# Fitting a nanobody to a helical face of terminase

The site on this terminase is mostly helical and chemically mixed, with small and greasy side chains lying beside acids and other polar groups. A binder must cover the nonpolar surface without stranding polar atoms away from both water and a hydrogen-bond partner.

Every structure here is computed, and every change in binding reflects a prediction model's assessment of the interface, not a measurement.

Target sequence: MAPSNLDTAPSDPDMAAPTDDATARAQRLQAANINPRTGLATDYLNHFNEAIMLLEMIPDMPDCAEDFLDWQPLSYRDHFAASNFKARELAISAYEQSDGALRAEFDSITNTMTSILIAVGDAMRDSKQDVTRTTLAEQATGWVKPLLTLAGSIINGANDEADIDQIMNQQAP

Starting nanobody: DVQLQASGGGSVQAGGSLRLSCVASQNISRANILGWYRQVPGSQRERVALIIGDVPTYAGSVEGRFTISRDNAKNSIYLQMNNLKPEDSAVYYCRAIRRRDYWGQGTQVTVSS

Predicted structure:
């Protein structure tokens, strides 16, 4: 006997039910902690959170700057490809098949975070004074933390219309 | 989108000076990071000078010789290059980071011995 699927048993002629393939895909994504509507996984945000945590420690513990300087950027694809996550191929596939406009918005935010973190790291390599590094770390965390929150909202399908410009401007000295 | 137009490059003898300019198509007063990078053919683009917030920083090879600055009223970023050396020869690119990462088209600097 074929297994019963309650999603396919009742028909509503005014609504097209999801196909069995679409339902199975959504279930696989959910089981892997990938949002089935967006195709995006919050696990990638941990990559940025590692850098942010190190930056937050620098004002009180300046030696943490050297740990921050060891942080290396990873793309979404490379983050999952480098992991032993058993769903890593599904995470990459879902990202690459995600809605193009949504993916572009998400990538714009994560690329901006990456650019800020790399530039701040380069500046810390140029100036090893604790006062300068503290100022740089405080500026970077102020810019990157709100962007991380916005990236998380995009992954979860919340279309809070927080303007990237508004977020970036809130950190003016 | 912001467009950045770099200018001020040219040929100069070693020990000479040049001032590079980069004009933005939109207001840069809210840019978080402004900078100049350079690249020789076949090499990676390298950082020369950045302004991060209000903090200027410089690569060691140019410190004391180059000065980065901004003029928000003119939407412009500058690189004053003094005591130029042949190894400073490169294409120089300006950069602004705000909503996205924006690059100028580059301006050639050639320093002859």
């Amino acid at each position: 006997m074929a297994p019963s699927n309650l999603d396919t048993a009742p028909s509503d002629p005014d609504m097209a039910a999801p196909t069995d393939d679409a339902t199975a895909r959504a279930q696989r994504l959910q089981a892997a902690n990938i949002n089935p509507r967006t195709g995006l996984a919050t696990d990638y945000l941990n990559h940025f959170n590692e850098a942010i945590m190190l930056l937050e420690m620098i004002p009180d513990m300046p030696d943490c700057a050297e740990d921050f300087l060891d942080w290396q950027p990873l793309s979404y694809r490379d983050h999952f490809a480098a992991s032993n996550f058993k769903a890593r191929e599904l995470a990459i596939s879902a990202y690459e098949q995600s809605d193009g406009a949504l993916r572009a918005e998400f990538d714009s935010i994560t690329n901006t975070m990456t650019s800020i973190l790399i530039a701040v790291g380069d500046a810390m390599r140029d100036s090893k004074q604790d006062v300068t590094r503290t100022t740089l770390a405080e500026q970077a965390t102020g810019w990157v933390k709100p962007l991380l929150t916005l990236a998380g909202s995009i992954i979860n399908g919340a279309n809070d219309e927080a303007d990237i410009d508004q977020i970036m401007n809130q950190q003016a000295p | 989108d912001v467009q950045l137009q770099a200018s001020g490059g040219g040929s100069v003898q070693a020990g000479g000076s040049l001032r590079l300019s980069c004009v933005a198509s939109q207001n840069i007063s809210r840019a978080n990071i402004l900078g100049w990078y350079r690249q020789v053919p076949g090499s990676q683009r390298e950082r020369v000078a950045l302004i991060i917030g209000d903090v200027p920083t410089y690569a060691g090879s140019v410190e004391g010789r180059f000065t980065i600055s901004r003029d928000n009223a003119k939407n412009s970023i500058y690189l004053q290059m003094n005591n130029l050396k042949p190894e400073d020869s490169a294409v120089y690119y300006c950069r602004a980071i705000r909503r996205r990462d924006y690059w100028g088209q580059g301006t050639q600097v050639t320093v002859s011995s």

Numbering runs sequentially along each chain, not by an antibody scheme. Below, residues numbered up to 101 belong to the binder, and higher numbers to the target. Each candidate is built on the current lead, initially the starting nanobody.

## R to Y at position 98

R98, in the binder's CDR3 loop, hydrogen-bonds to target N169. With tyrosine there, the nanobody is predicted to be a tighter binder, and it becomes the current lead. Y98 gives up that bond and only grazes T112, so the contacts do not explain the gain.

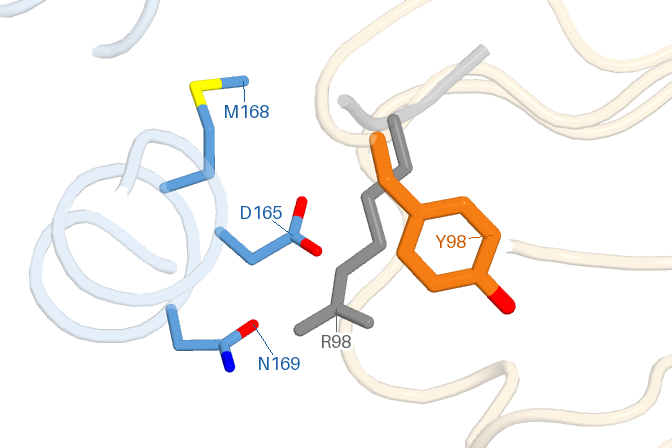
R to Y at position 98 near target D165, M168 and N169, with the old side chain gray, the new one orange and target residues blue. Only one of the repeated predictions is pictured each time, with dashes for its possible hydrogen bonds; the discussion ignores those that don't recur across predictions.

## N to W at position 32, R to Y at 99, R to G at 100

N32, in CDR1, packs and hydrogen-bonds with target W143. R99 contacts D165 and bonds to T112 through its backbone, while R100 rests on S108. This candidate is predicted to bind more strongly and takes over as the current lead.

W32 now lies against I116, W143 and L147, Y99 meets I109 and L147, and G100 supplies the backbone bond to T112. Aromatic rings plausibly suit this greasy patch, though no substitution can be credited alone.

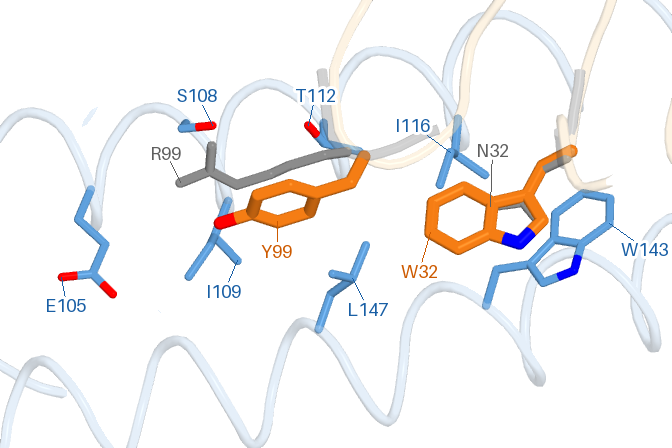
R to Y at position 99 and N to W at 32, with target I109, T112, I116, W143 and L147.

## L to K at position 50, Y to F at 58, G to N at 100

In CDR2, L50 covers target A119 and Y58 brushes D126, while CDR3's G100 bonds to T112. These substitutions shift predicted binding sharply downward and are dropped.

K50 gains a salt bridge to D122 and a bond to A119's backbone, F58 stays marginal, and N100 bonds to S108 instead. The new polar contacts may not repay the cost of pulling lysine's charge out of water.

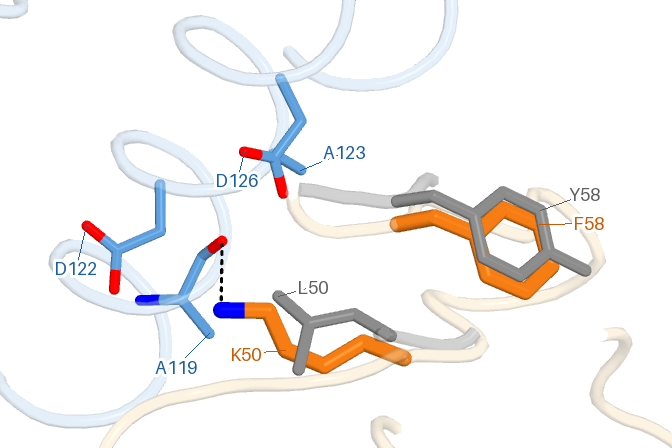
L to K at position 50 and Y to F at 58, with target A119, D122, A123 and D126.

## Y to E at position 99

Y99 sits against target I109 and L147. The glutamate candidate is expected to bind about the same, so tyrosine stays. E99 loses that packing and takes over G100's backbone bond to T112, suggesting that the ring is dispensable.

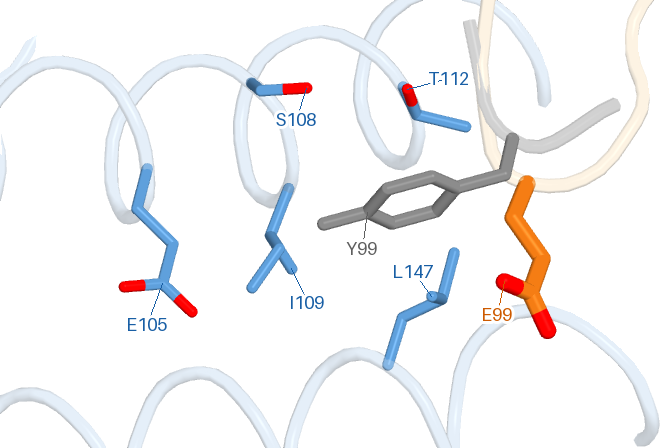
Y to E at position 99, with target I109, T112 and L147.

## V to I at position 55, T to F at 57, D to F at 101

In CDR2, V55 touches target L136 and T57 touches A123, while CDR3's D101 hydrogen-bonds to S115. Make these substitutions and modelled binding stays put, as does the current lead.

F57 spreads across A123, D126, S127, T132 and L136, but I55 only skims T135, and F101 trades S115 for N111. Gains and losses may cancel.

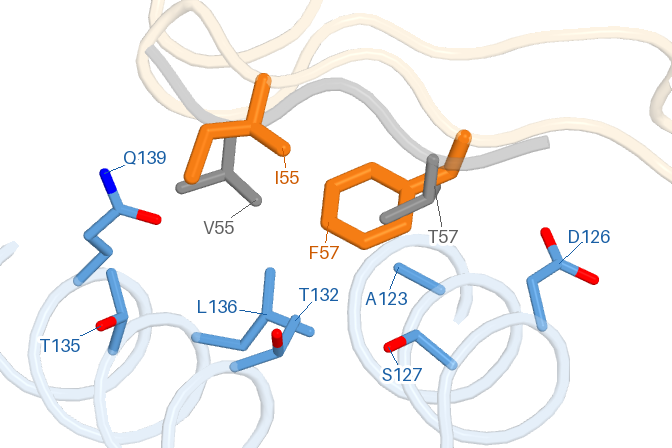
T to F at position 57 and V to I at 55, with target A123, D126, S127, T132, T135 and L136.

## R to K at position 30, A to F at 31, P to I at 56

R30 and A31 in CDR1 and P56 in CDR2 have no steady hold on the target. With the substitutions in place, predicted binding rises, making this the current lead.

The new residues make no lasting contact either. However, the backbones of I52 and D54 now hydrogen-bond to target Q139, and T57 bonds to D126. The effect looks indirect, perhaps because replacing the rigid proline lets CDR2 settle differently.

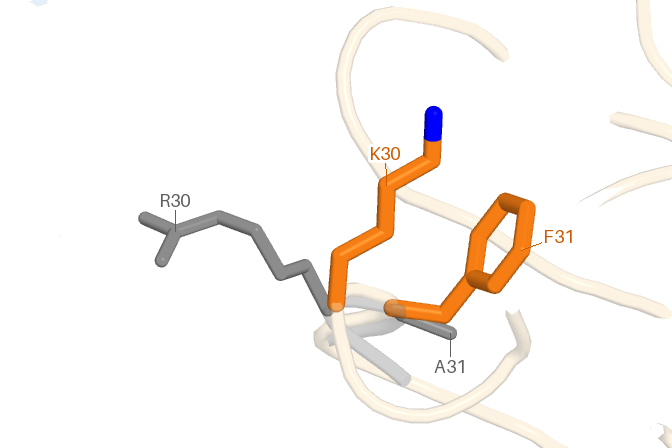
R to K at position 30 and A to F at 31, with no target residue close enough to draw.

## W to I at position 32, T to M at 57, D to H at 101

W32 spans target I116, W143 and L147, T57 bonds to D126, and D101 bonds to S115. The resulting candidate is predicted to be a much looser binder and is set aside.

H101 keeps its bond, but I32 no longer reaches L147 and M57 loses the D126 bond. Nearby, I33 leaves W143, and I52 leaves V120 and Q139. Shrinking the tryptophan may loosen the whole nonpolar cluster.

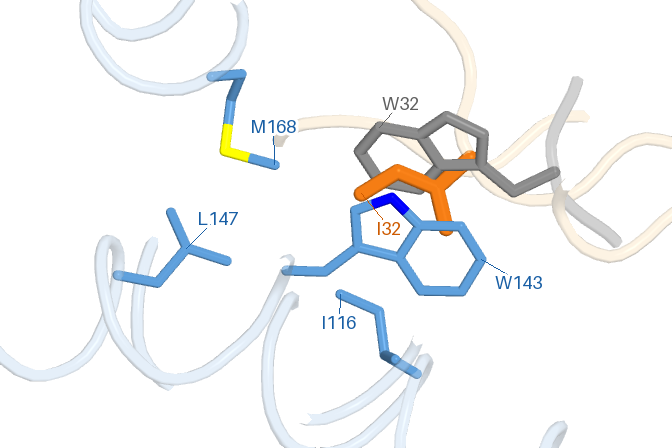
W to I at position 32, with target I116, W143 and L147.

## I to L at position 33, Y to M at 98, Y to A at 99

CDR1's I33 nestles among target I116, A119 and W143, Y98 grazes T112, and Y99 touches L147. This candidate is predicted to bind more weakly and is not kept.

M98 and A99 both find M168, but L33 retains only a faint touch on A119. Leucine branches farther from the backbone than isoleucine and may fit this spot poorly.

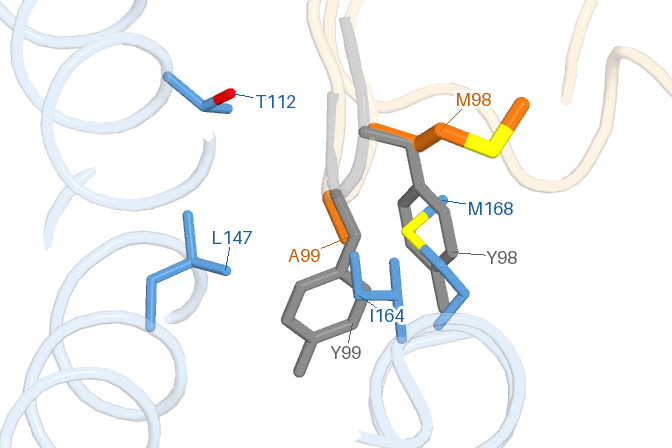
Y to A at position 99 and Y to M at 98, with target T112, L147, I164 and M168 and the old binder overlaid on the new pose.

## A to L at position 59, Y to S at 99, G to R at 100

A59 in CDR2 skims target D126, Y99 touches L147, and G100 now only brushes T112. The substitutions leave predicted binding where it was and are not adopted. S99 meets I164, while L59 and R100 hardly engage, consistent with a tolerant rim.

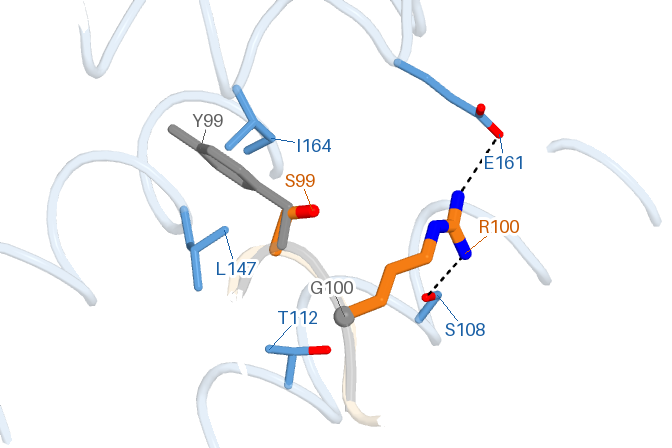
Y to S at position 99 and G to R at 100, with target S108, T112, L147 and I164 and the old binder overlaid on the new pose.

## I to M at position 33, D to Y at 54, D to S at 101

I33 contacts target I116, A119 and W143, D54's backbone bonds to Q139, and D101 holds S115. This candidate is expected to bind far worse, so the current lead stands.

Y54 keeps the backbone bond and adds packing on T135 and Q139. But M33 and S101 make no steady contact, and W32 slips off L147. Disruption around position 33 is again a likely contributor.

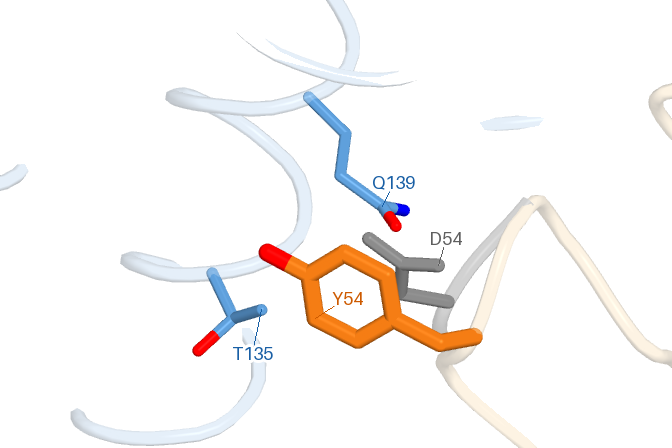
D to Y at position 54, with target T135 and Q139 and the old binder overlaid on the new pose.

## Y to F at position 99

Y99 rests on target L147. Remove its hydroxyl and computed binding holds steady, so the lead is unchanged. F99 reaches L147, L150, I164 and M168, yet wider contact here apparently buys nothing.

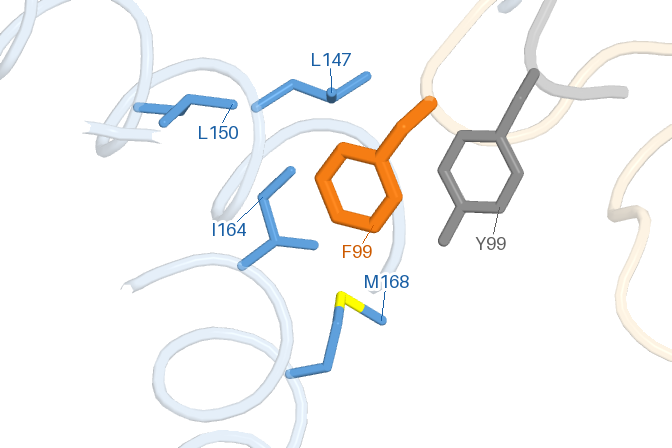
Y to F at position 99, with target L147, L150, I164 and M168.

## G to W at position 53, D to L at 54, T to V at 57

CDR2's G53 lightly touches target Q139 and W143, D54 bonds to Q139, and T57 to D126. With these substitutions, predicted binding falls, and they are discarded.

W53 packs against T135, Q139 and W143, but both backbone bonds to Q139 disappear, and V57 has no hydroxyl for D126. Glycine may permit a loop shape that bulkier residues disturb.

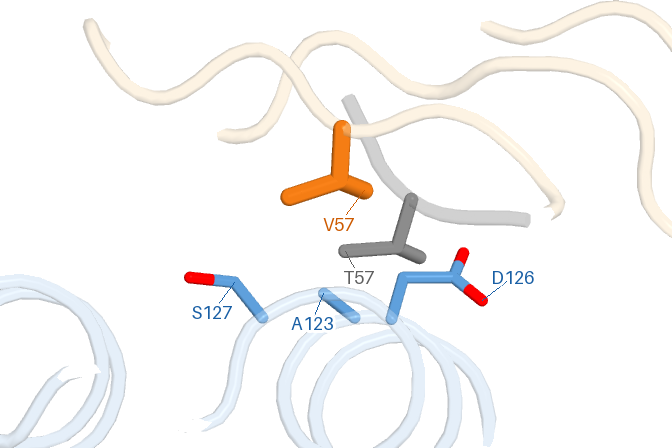
T to V at position 57, with target A123, D126 and S127.

## L to I at position 50, G to P at 53, T to F at 57

L50 covers target A119, G53 skims Q139 and W143, and T57 contacts A123 and D126. The candidate is modelled as a looser binder and goes no further.

P53 meets W143 and F57 reaches T132 and L136, but I50 barely engages. Both Q139 backbone bonds vanish again, possibly because proline constrains the loop.

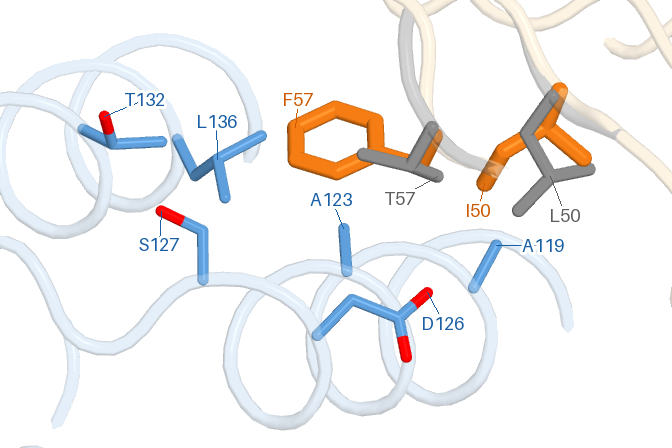
T to F at position 57 and L to I at 50, with target A119, A123, T132 and L136 and the old binder overlaid on the new pose.

## Y to W at position 98, Y to T at 99, G to R at 100

Y98 and G100 brush target T112, and Y99 touches L147. Binding is expected to be on par with the current lead, which stays. W98 remains peripheral, T99 still meets L147, and R100 bonds to S108. This stretch seems to accept varied chemistry.

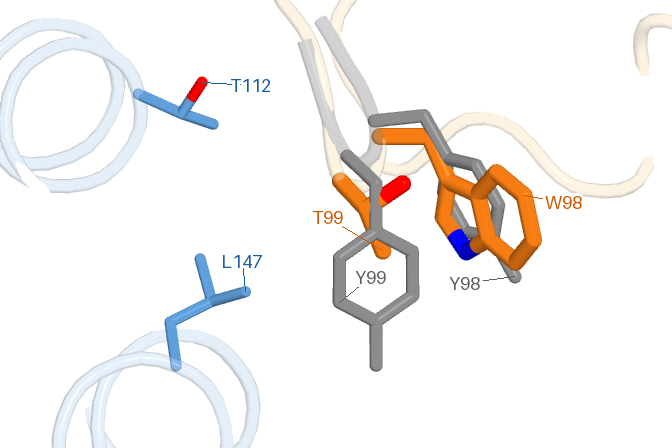
Y to T at position 99 and Y to W at 98, with target T112 and L147.

## I to V at position 33, V to H at 55, I to F at 97

I33 sits among target I116, A119 and W143, V55 now contacts T132, T135 and L136, and CDR3's I97 touches S115. The substitutions shift predicted binding strongly for the worse and are rejected.

F97 adds I116, but V33 and H55 scarcely touch the target. The pose moves, and the bonds to Q139 and from D101 to S115 break. Losing snug nonpolar contacts in separate loops may unseat the binder.

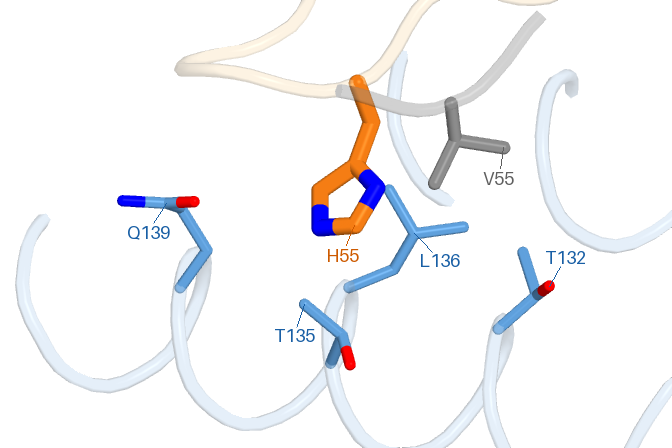
V to H at position 55, with target T132, T135, L136 and Q139.

## I to L at position 52, T to G at 57, D to L at 101

I52 packs against target V120, L136 and W143 and bonds to Q139, while T57 bonds to D126 and D101 to S115. This candidate is expected to bind about equally well and is not carried forward.

L52 covers A119, V120, A123 and L136 and keeps the Q139 bond. G57 barely reaches D126, and L101 lies against N111, T112 and S115. The lost side-chain hydrogen bonds seem replaceable, perhaps by this packing.

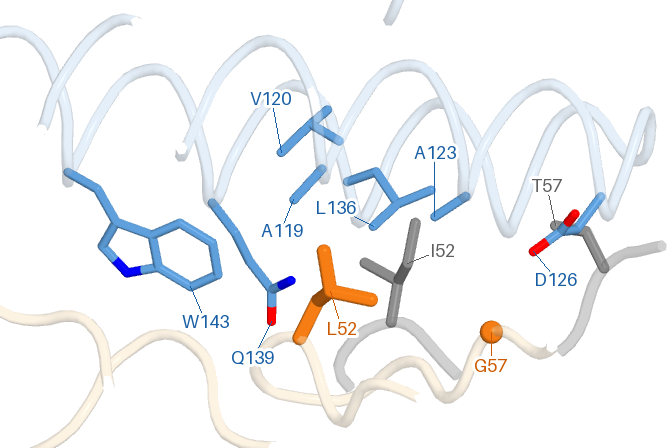
I to L at position 52 and T to G at 57, with target A119, V120, A123, D126, L136 and Q139.

## L to F at position 50, V to L at 55, D to T at 101

L50 covers target A119, V55 contacts T132, T135 and L136, and D101 holds S115. Make these substitutions and predicted binding goes down, leaving the lead unchanged.

F50 still covers A119, but L55 loses T135 and T101 barely engages. I33 leaves A119, and I52 loses V120 and Q139, suggesting that the larger side chains displace their neighbours.

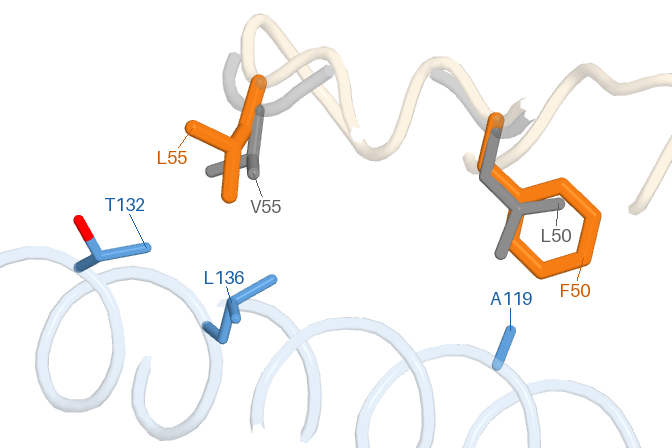
V to L at position 55 and L to F at 50, with target A119, T132 and L136 and the old binder overlaid on the new pose.

## What this target wants

The best design carries K30, F31, W32, I56, Y98, Y99 and G100. It is predicted to bind far better than the start, with a confidently modelled interface.

Final nanobody: DVQLQASGGGSVQAGGSLRLSCVASQNISKFWILGWYRQVPGSQRERVALIIGDVITYAGSVEGRFTISRDNAKNSIYLQMNNLKPEDSAVYYCRAIYYGDYWGQGTQVTVSS

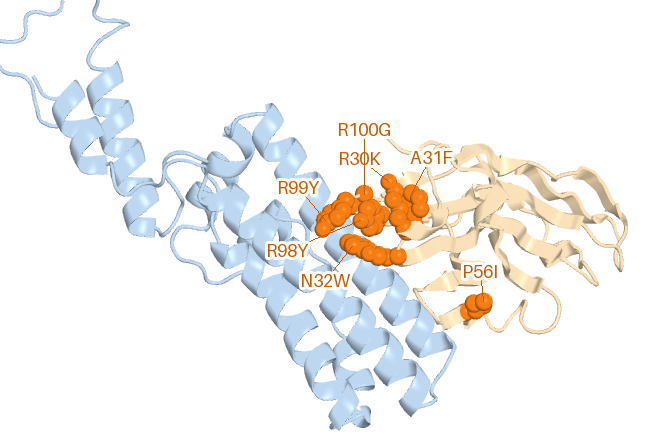
The final complex, with the target pale blue, the binder pale orange and side chains that differ from the start as orange spheres.

The predictions favor a closely fitted nonpolar centre: a large aromatic at binder position 32 across target I116, W143 and L147, isoleucine at 33, leucine at 50 over A119, isoleucine or leucine at 52, and a compact branched residue at 55 near L136. These preferences are inferred from grouped substitutions.

They also favor a CDR2 shape, with glycine at 53, that presents its backbone to target Q139. Framework R47 pairs with target D122 and D126 but is never varied. Positions 57 and 101 look more negotiable, and 99 and 100 accept varied side chains.

The changes to avoid, by these predictions, are shrinking W32, reshaping I33, adding charge or bulk at 50, and gaining side-chain contact at the expense of the backbone bonds to Q139.